# Reading an interface: mutations in a HypA minibinder

The target is HypA, a bacterial maturation factor that helps deliver nickel to hydrogenases.

Target sequence: MHEFSICRDILAAALEEYRALDPAPKRLKAVRVVAGGMHQIIPEYLATAYGILSRDTPAAGSKLDLVIKPVTGRCRECGWEGEIVPPFFQCAACGALAIDLMQGRELYLDRLEVEDHEHERDQGL

The site spans a helix near HypA's N terminus, the exposed edge of a β-strand and several neighbouring loops. The binder is a 66-residue miniprotein.

Starting binder sequence: QLSEEEKREIYARVERQYLEDQIKAKKKEKKRKRKIKKKKGTTIVHVIRYIPGAYPLRILYKQLFP

Computed backbone of the complex, before any changes:
Amino acid sequence: MHEFSICRDILAAALEEYRALDPAPKRLKAVRVVAGGMHQIIPEYLATAYGILSRDTPAAGSKLDLVIKPVTGRCRECGWEGEIVPPFFQCAACGALAIDLMQGRELYLDRLEVEDHEHERDQGL
Amino acid sequence: QLSEEEKREIYARVERQYLEDQIKAKKKEKKRKRKIKKKKGTTIVHVIRYIPGAYPLRILYKQLFP
């Protein structure tokens, strides 16, 4: 359910951007998503959701390319900076729980890869 | 190992940062620009479009308060 909900919103955004392209491409080849580790996405589950949800859309057969960014934080008590593994929010240097997250909350559609129509090469090609 | 109070403090801190992110994302969306690069029969469309949602908060809540 978690990955399906995220994937639904990813696909909606990707299709909106794809349909706005002019001239219209031949097909959508890939969608790249950057997700911070706070989302705790299981890549296999997201890929499965993408295959199911994209089936009856212009994104059918396209690849979902997921980039996961680590969760990093800064300790308010001692200034330690390092990797955080949710739900465990504890400073590795001093043990405090007051951690400000520096990275890992991102979720964005990064890019589309599309195939152009090849009208090509009639002349001089 | 964590007390209920400690769990609530962790959640509140993350929630505050997430709210701040939503505000920043709205500002970034107003300035968002599409960039197009061609690469031998494949066109790459750089989008950088924030996807709003409370996904991290829901899963974190279930992990802290099962």

Every structure and binding effect described here comes from computation, and none has been measured.

At the start, the binder's first helix lies against target F89, L97, L101 and R105. Its second strand and the following loop pair with the target backbone from L107 to V114, and its second helix meets target D9, M38 and P87. Each variant is made from the parent, meaning the best design so far, and compared with it. Mutations are always in the binder, and HypA's residues are labelled as the target's.

## 1. T43→K

What happens when T43→K puts a positive charge on the second strand?

Result: The mutation is predicted to impair binding, and the parent stays. Lysine keeps threonine's packing and backbone pairing with target V114 but loses its hydrogen bond to target D116. No salt bridge forms in exchange, so an opposite charge nearby does not guarantee a partner.

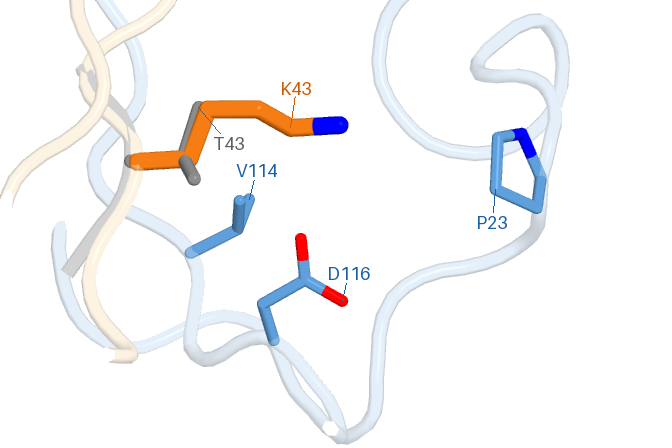
T43→K beside target V114 and D116, with the old side chain gray, the new one orange and target residues blue. In every panel, a dashed line is a polar contact in that particular model; the text counts only contacts that most of the models share.

## 2. L2→I, R13→E and K38→E

How does the binder fare with L2→I near its N terminus, R13→E in the first helix and K38→E in the first strand?

Result: This variant is expected to reduce affinity and is set aside. Glutamate 13 turns a like-charge encounter with target R76 into a salt bridge, but sits near acidic target D100 and gives up arginine's contacts with target L97 and A98. Positions 2 and 38 also let go of the target, so the cost may be shared.

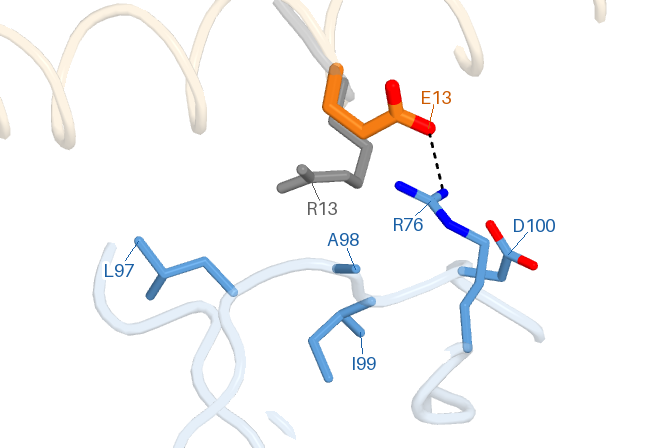
R13→E among target R76, L97, A98 and D100.

## 3. I48→K

What does I48→K do in the loop after the second strand?

Result: It is predicted to improve binding, and K48 joins the parent. Like isoleucine, lysine rests on target Y108 and makes backbone hydrogen bonds to target L109 and D110. These unchanged contacts do not explain the gain. Possibly lysine's carbon chain supplies the packing while its charged tip suits the solvent better.

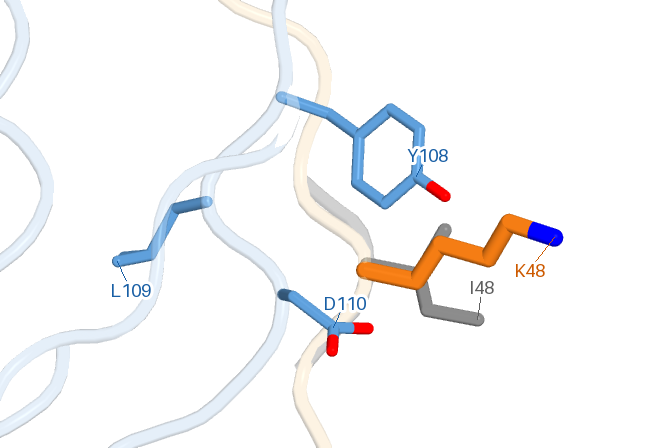
I48→K with target Y108, L109 and D110.

## 4. R13→Y

How does the first helix take an aromatic ring, through R13→Y?

Result: The change is expected to hurt binding, so arginine remains. Tyrosine removes the like-charge pairing with target R76, hydrogen-bonds to that residue and lies against target A98 and I99. The contacts look attractive and leave the setback unexplained.

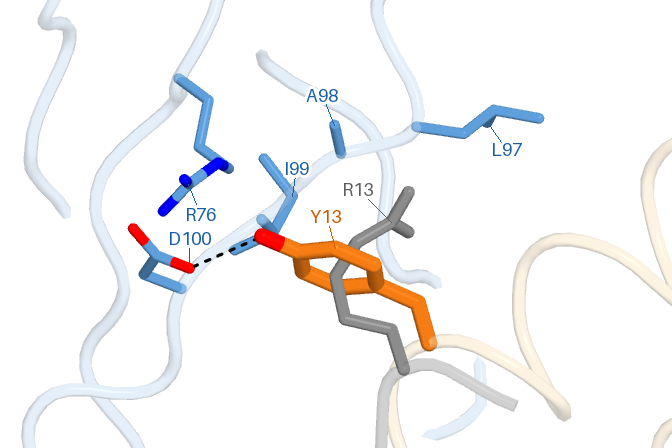
R13→Y near target R76, A98 and I99.

## 5. V45→E, R49→M and I59→Y

What follows from V45→E in the second strand, R49→M in the next loop and I59→Y in the second helix?

Result: Together they are predicted to impair binding severely, and none is kept. Position 45 trades hydrophobic contact with target L21 for a negative charge near target E17. Methionine 49 cannot make arginine's salt bridges to target E16 and E17, and position 59 loses target H2. A poorer charge match to the acidic helix is a likely contributor.

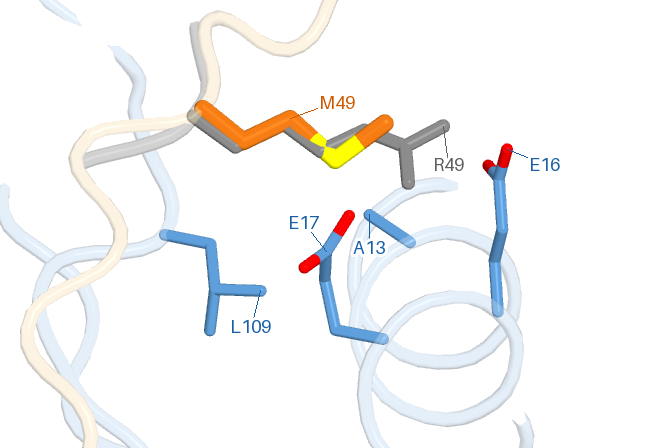
R49→M with target A13, E16, E17 and L109.

## 6. Y18→S and G41→Q

What is the effect of Y18→S in the first helix with G41→Q in the loop before the second strand?

Result: The pair is expected to reduce affinity greatly, and the parent stands. Tyrosine 18 only grazes target R105, and neither serine 18 nor either residue at 41 holds a lasting contact. Direct contacts therefore explain little. The first helix does lose contact with target D100, which may reflect a shifted pose after removing a bulky ring and a flexible glycine.

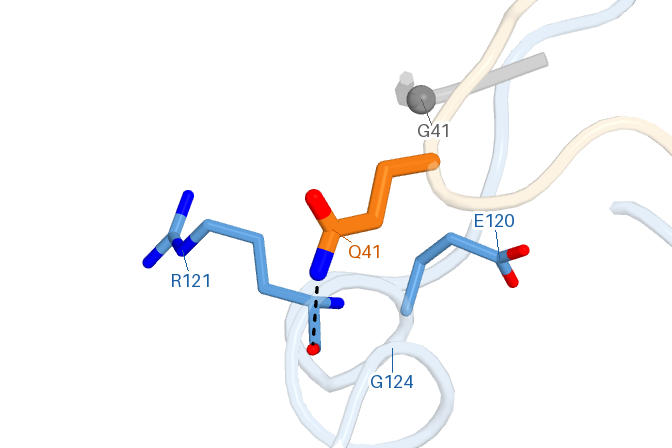
G41→Q with target E120, R121 and G124, the old binder overlaid on the new pose.

## 7. R32→K

Does it matter which basic residue occupies this loop position, as R32→K asks?

Result: Lysine is predicted to impair binding, so R32 stays. Arginine forms a salt bridge with target E17, whereas lysine finds no stable partner. Since the charge is the same, arginine's longer reach and broader hydrogen-bonding group probably matter.

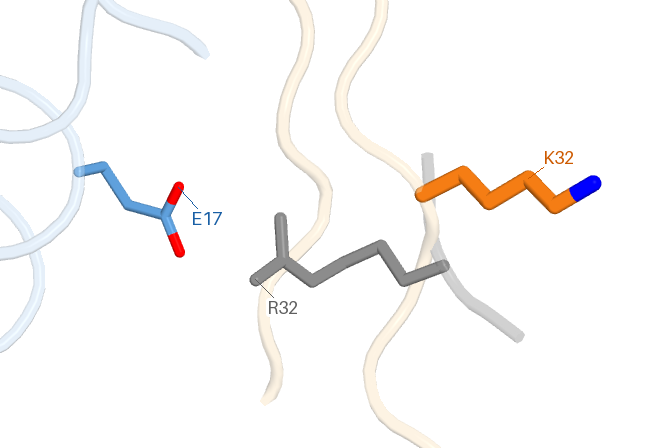
R32→K and target E17.

## 8. D21→L

What if D21→L replaces an acid in the first helix with a hydrophobic side chain?

Result: Reduced affinity is expected, and the mutation is dropped. Leucine still touches target R105, but aspartate's salt bridge to it is gone, and binder Q17 no longer packs against target L101 and R105. Nonpolar contact seems a poor substitute for this charge pair.

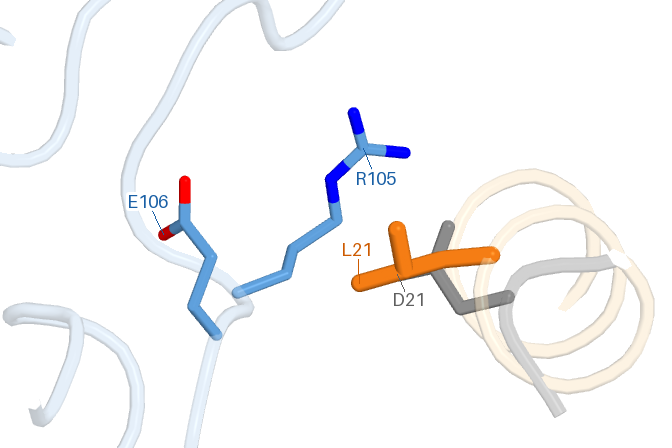
D21→L next to target R105 and E106.

## 9. Q17→P, K38→R and L64→M

How do Q17→P in the first helix, K38→R in the first strand and L64→M in the second helix combine?

Result: They are expected to hurt binding badly and are discarded. The variant cannot be placed reliably on HypA, so its contacts are unknown. In the parent, Q17 nestles among target D100, L101 and R105, while K38 and L64 are peripheral. Proline disrupts helices and is the natural suspect, though it is not tested alone.

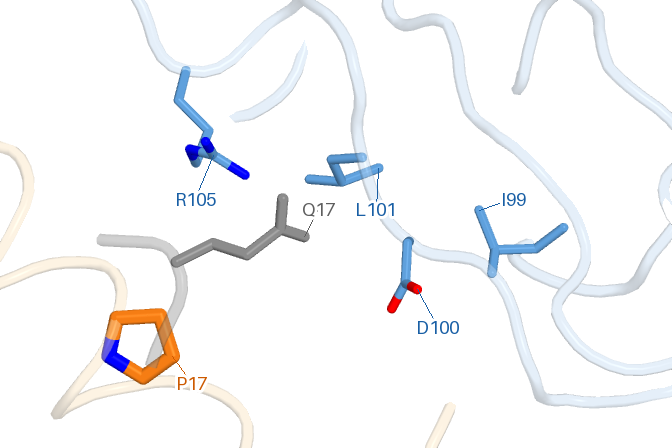
Q17→P with target I99, D100, L101 and R105.

## 10. Q17→L and Y55→W

What comes of one mutation in each helix, Q17→L and Y55→W?

Result: Binding is predicted to be strongly impaired, leaving the parent in place. Leucine cannot make glutamine's hydrogen bond to the backbone of target L101. Tryptophan loses tyrosine's hydrogen bond to target D9 and its packing against target H2, S5, I6 and L107, lying instead by target M38, H39 and R105. Either lost polar anchor could contribute.

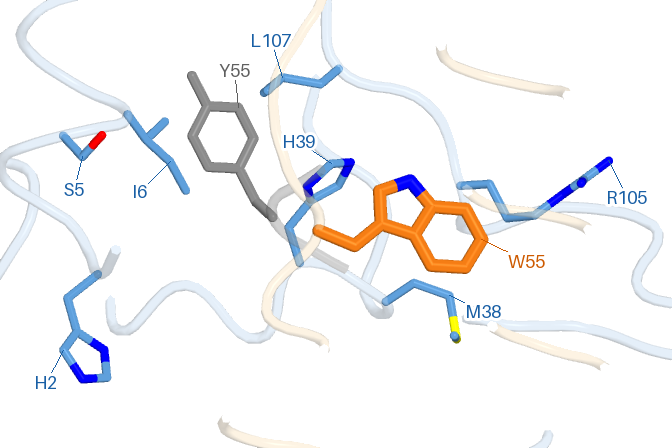
Y55→W among target S5, I6, M38, H39, R105 and L107.

## 11. R34→H and R49→F

What happens when two loop arginines become rings, through R34→H and R49→F?

Result: This is expected to reduce affinity sharply, and both arginines are retained. Histidine 34 only brushes target E17, where arginine makes a salt bridge. Phenylalanine 49 keeps the backbone pairing with target L109 but forfeits the bridges to target E16 and E17. As in variant 5, the acidic helix appears to need positive partners.

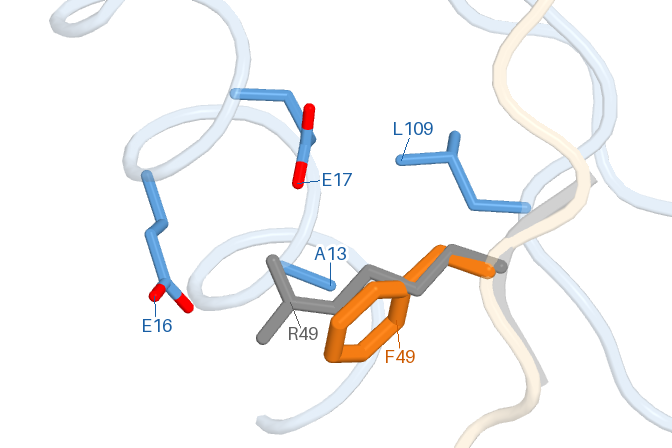
R49→F beside target A13, E16, E17 and L109.

## 12. V14→M and K38→P

How does the design respond to V14→M in the first helix and K38→P in the first strand?

Result: The variant is predicted to impair binding and is not carried forward. Methionine touches target F89 and L101, just as valine does. Proline meets target P23, and the nearby binder loop changes its contacts, losing the salt bridge from R32 to target E17. That rearrangement may be the cost.

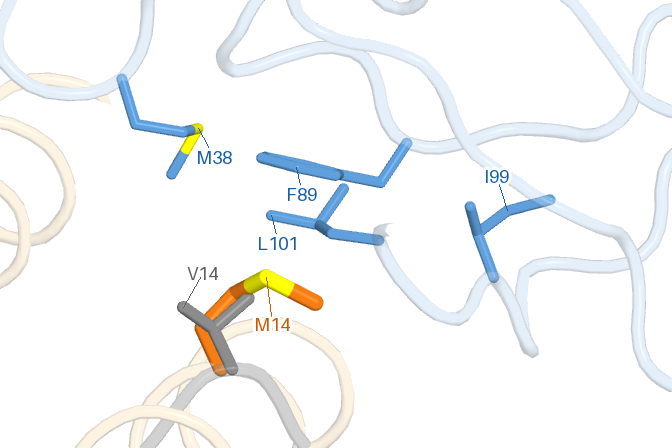
V14→M with target M38, F89, I99 and L101.

## 13. D21→N, R32→K and L60→M

What do D21→N in the first helix, R32→K in a loop and L60→M in the second helix add up to?

Result: They are expected to hurt binding substantially, so the parent is unchanged. Methionine preserves leucine's contacts with target P87 and F89, but the other mutations remove salt bridges to target R105 and E17. Variants 7 and 8 each lose one of these bridges, and the penalties plausibly accumulate here.

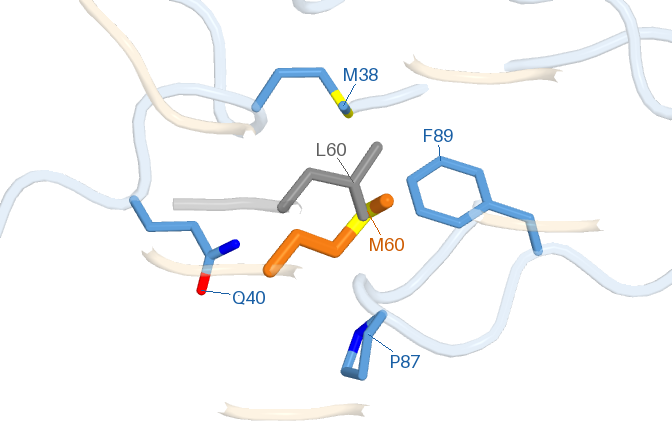
L60→M near target M38, Q40, P87 and F89.

## 14. R13→W

What does the largest side chain do in the first helix, with R13→W?

Result: Tryptophan is predicted to impair binding greatly and is rejected. Where arginine lies by target R76 and A98, the ring turns to target F89 and L101. Binder Q17 loses its hydrogen bond to the target L101 backbone, suggesting that the added bulk disturbs a neighbour.

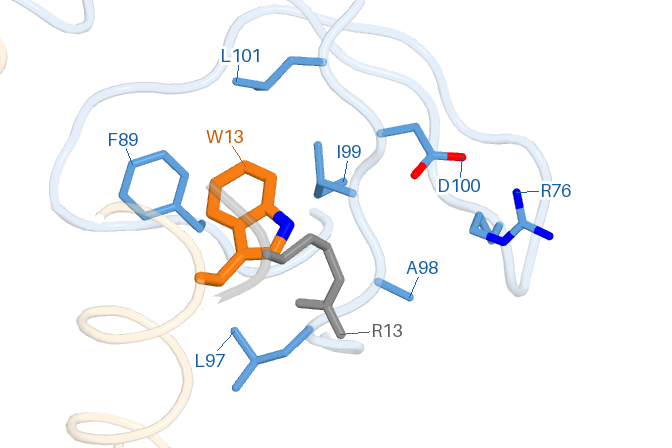
R13→W among target R76, F89, A98 and L101.

## 15. Y18→F and T43→M

What if two hydroxyl groups go, through Y18→F in the first helix and T43→M in the second strand?

Result: The pair is expected to enhance affinity, and both enter the parent. Phenylalanine settles against target M38 and R105, where tyrosine only skims the latter. Methionine keeps the contacts with target V114 and, like lysine in variant 1, loses the hydrogen bond to target D116, so that bond appears dispensable here. Better ring packing may explain the gain, but neither mutation is isolated.

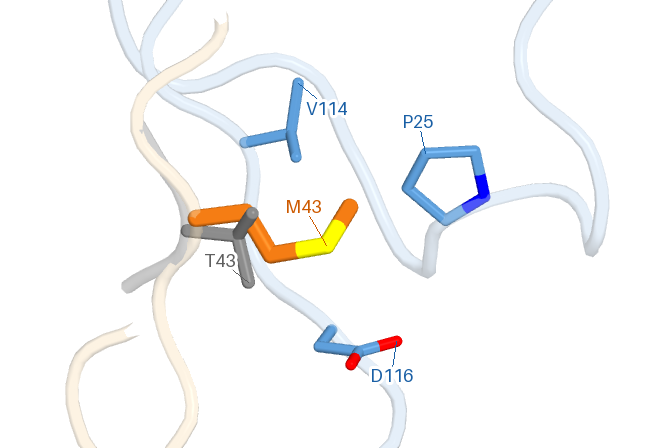
T43→M with target P25, V114 and D116.

## 16. L2→F, P56→A and I59→Q

How does L2→F near the N terminus fare alongside P56→A and I59→Q in the second helix?

Result: Improved binding is predicted, and all three are carried forward. Phenylalanine keeps leucine's contact with target L97 and adds target F88. Alanine 56 still meets target M38 and H39, and glutamine 59 still meets target H2. Extra aromatic packing, a more regular helix or a more polar surface could each contribute.

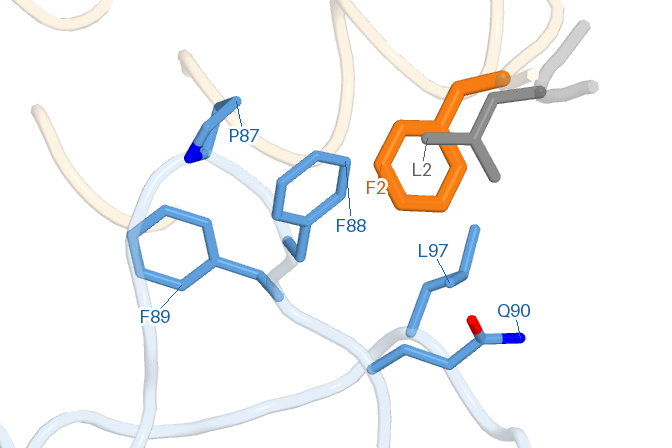
L2→F beside target F88, F89 and L97.

## 17. Q17→M and H46→Y

What follows from Q17→M in the first helix and H46→Y in the second strand?

Result: They are expected to reduce affinity, and neither is adopted. Tyrosine makes fuller contact with target R111 than histidine does. Methionine stays against target L101 and R105 but loses target D100 and the hydrogen bond to the target L101 backbone. It may match glutamine's size while lacking a useful amide.

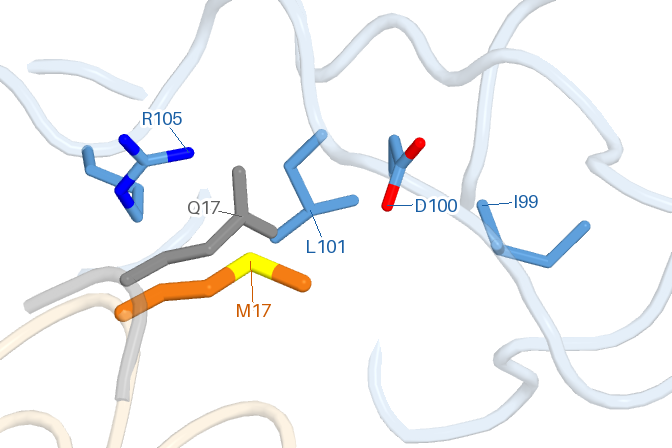
Q17→M near target I99, D100, L101 and R105.

## 18. Q17→M and I51→L

And if Q17→M comes with I51→L, in the loop before the second helix?

Result: This variant is predicted to impair binding severely, and the parent holds. The hydrogen bond to target L101 is again missing. Leucine 51 keeps the backbone pairing with target L107 but exchanges target D9 and Y108 for target I10, and binder F18 loses target M38. The larger drop than in variant 17 hints that isoleucine's shape matters, although the two variants also differ at position 46.

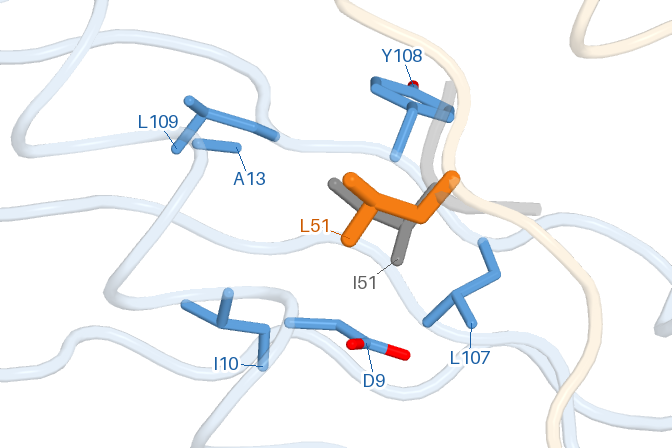
I51→L with target D9, I10, L107 and Y108.

## The final design

The best design is variant 16, which carries L2→F, Y18→F, T43→M, I48→K, P56→A and I59→Q. Together these are expected to enhance affinity greatly over the start, and the interface is modelled with confidence.

Final binder sequence: QFSEEEKREIYARVERQFLEDQIKAKKKEKKRKRKIKKKKGTMIVHVKRYIPGAYALRQLYKQLFP

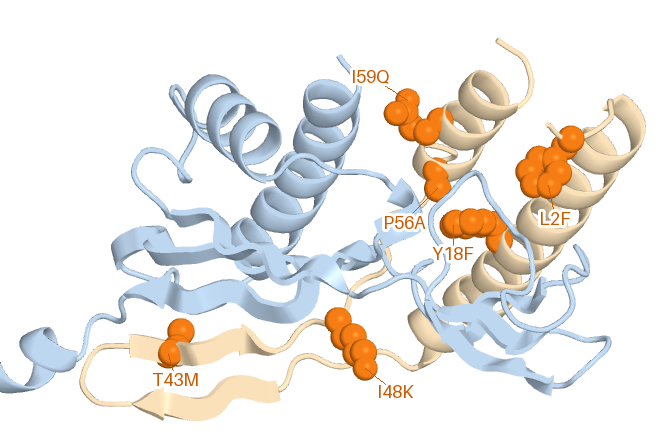
The final complex, with the target pale blue, the binder pale orange and side chains that differ from the start as orange spheres.

## What does HypA want from a binder?

The predictions favor an extended segment, binder positions 43 to 51, whose backbone pairs with the target's strand edge. Along it they favor hydrophobic V45 and I51, and lysine over isoleucine at 48. Around it they favor matched charges: arginines at 32, 34 and 49 facing the acidic patch of target E16 and E17, and aspartate at 21 facing target R105. Single mutations support R32, D21 and K48, while the evidence for the others comes from combinations.

In the helices, the preferred designs keep two polar anchors, Q17 to the target L101 backbone and Y55 to target D9. Nonpolar I10, V14 and L60 cover target F89. Phenylalanines at 2 and 18 extend the packing to target F88 and M38, though each arrives with other mutations.

The predictions disfavor trading salt bridges or those anchors for hydrophobic contact, placing an acid near target E17, and probably putting proline inside the first helix. They also disfavor every replacement tried for R13, despite its positive neighbour, target R76: a contact that looks awkward can still belong to the best residue tested.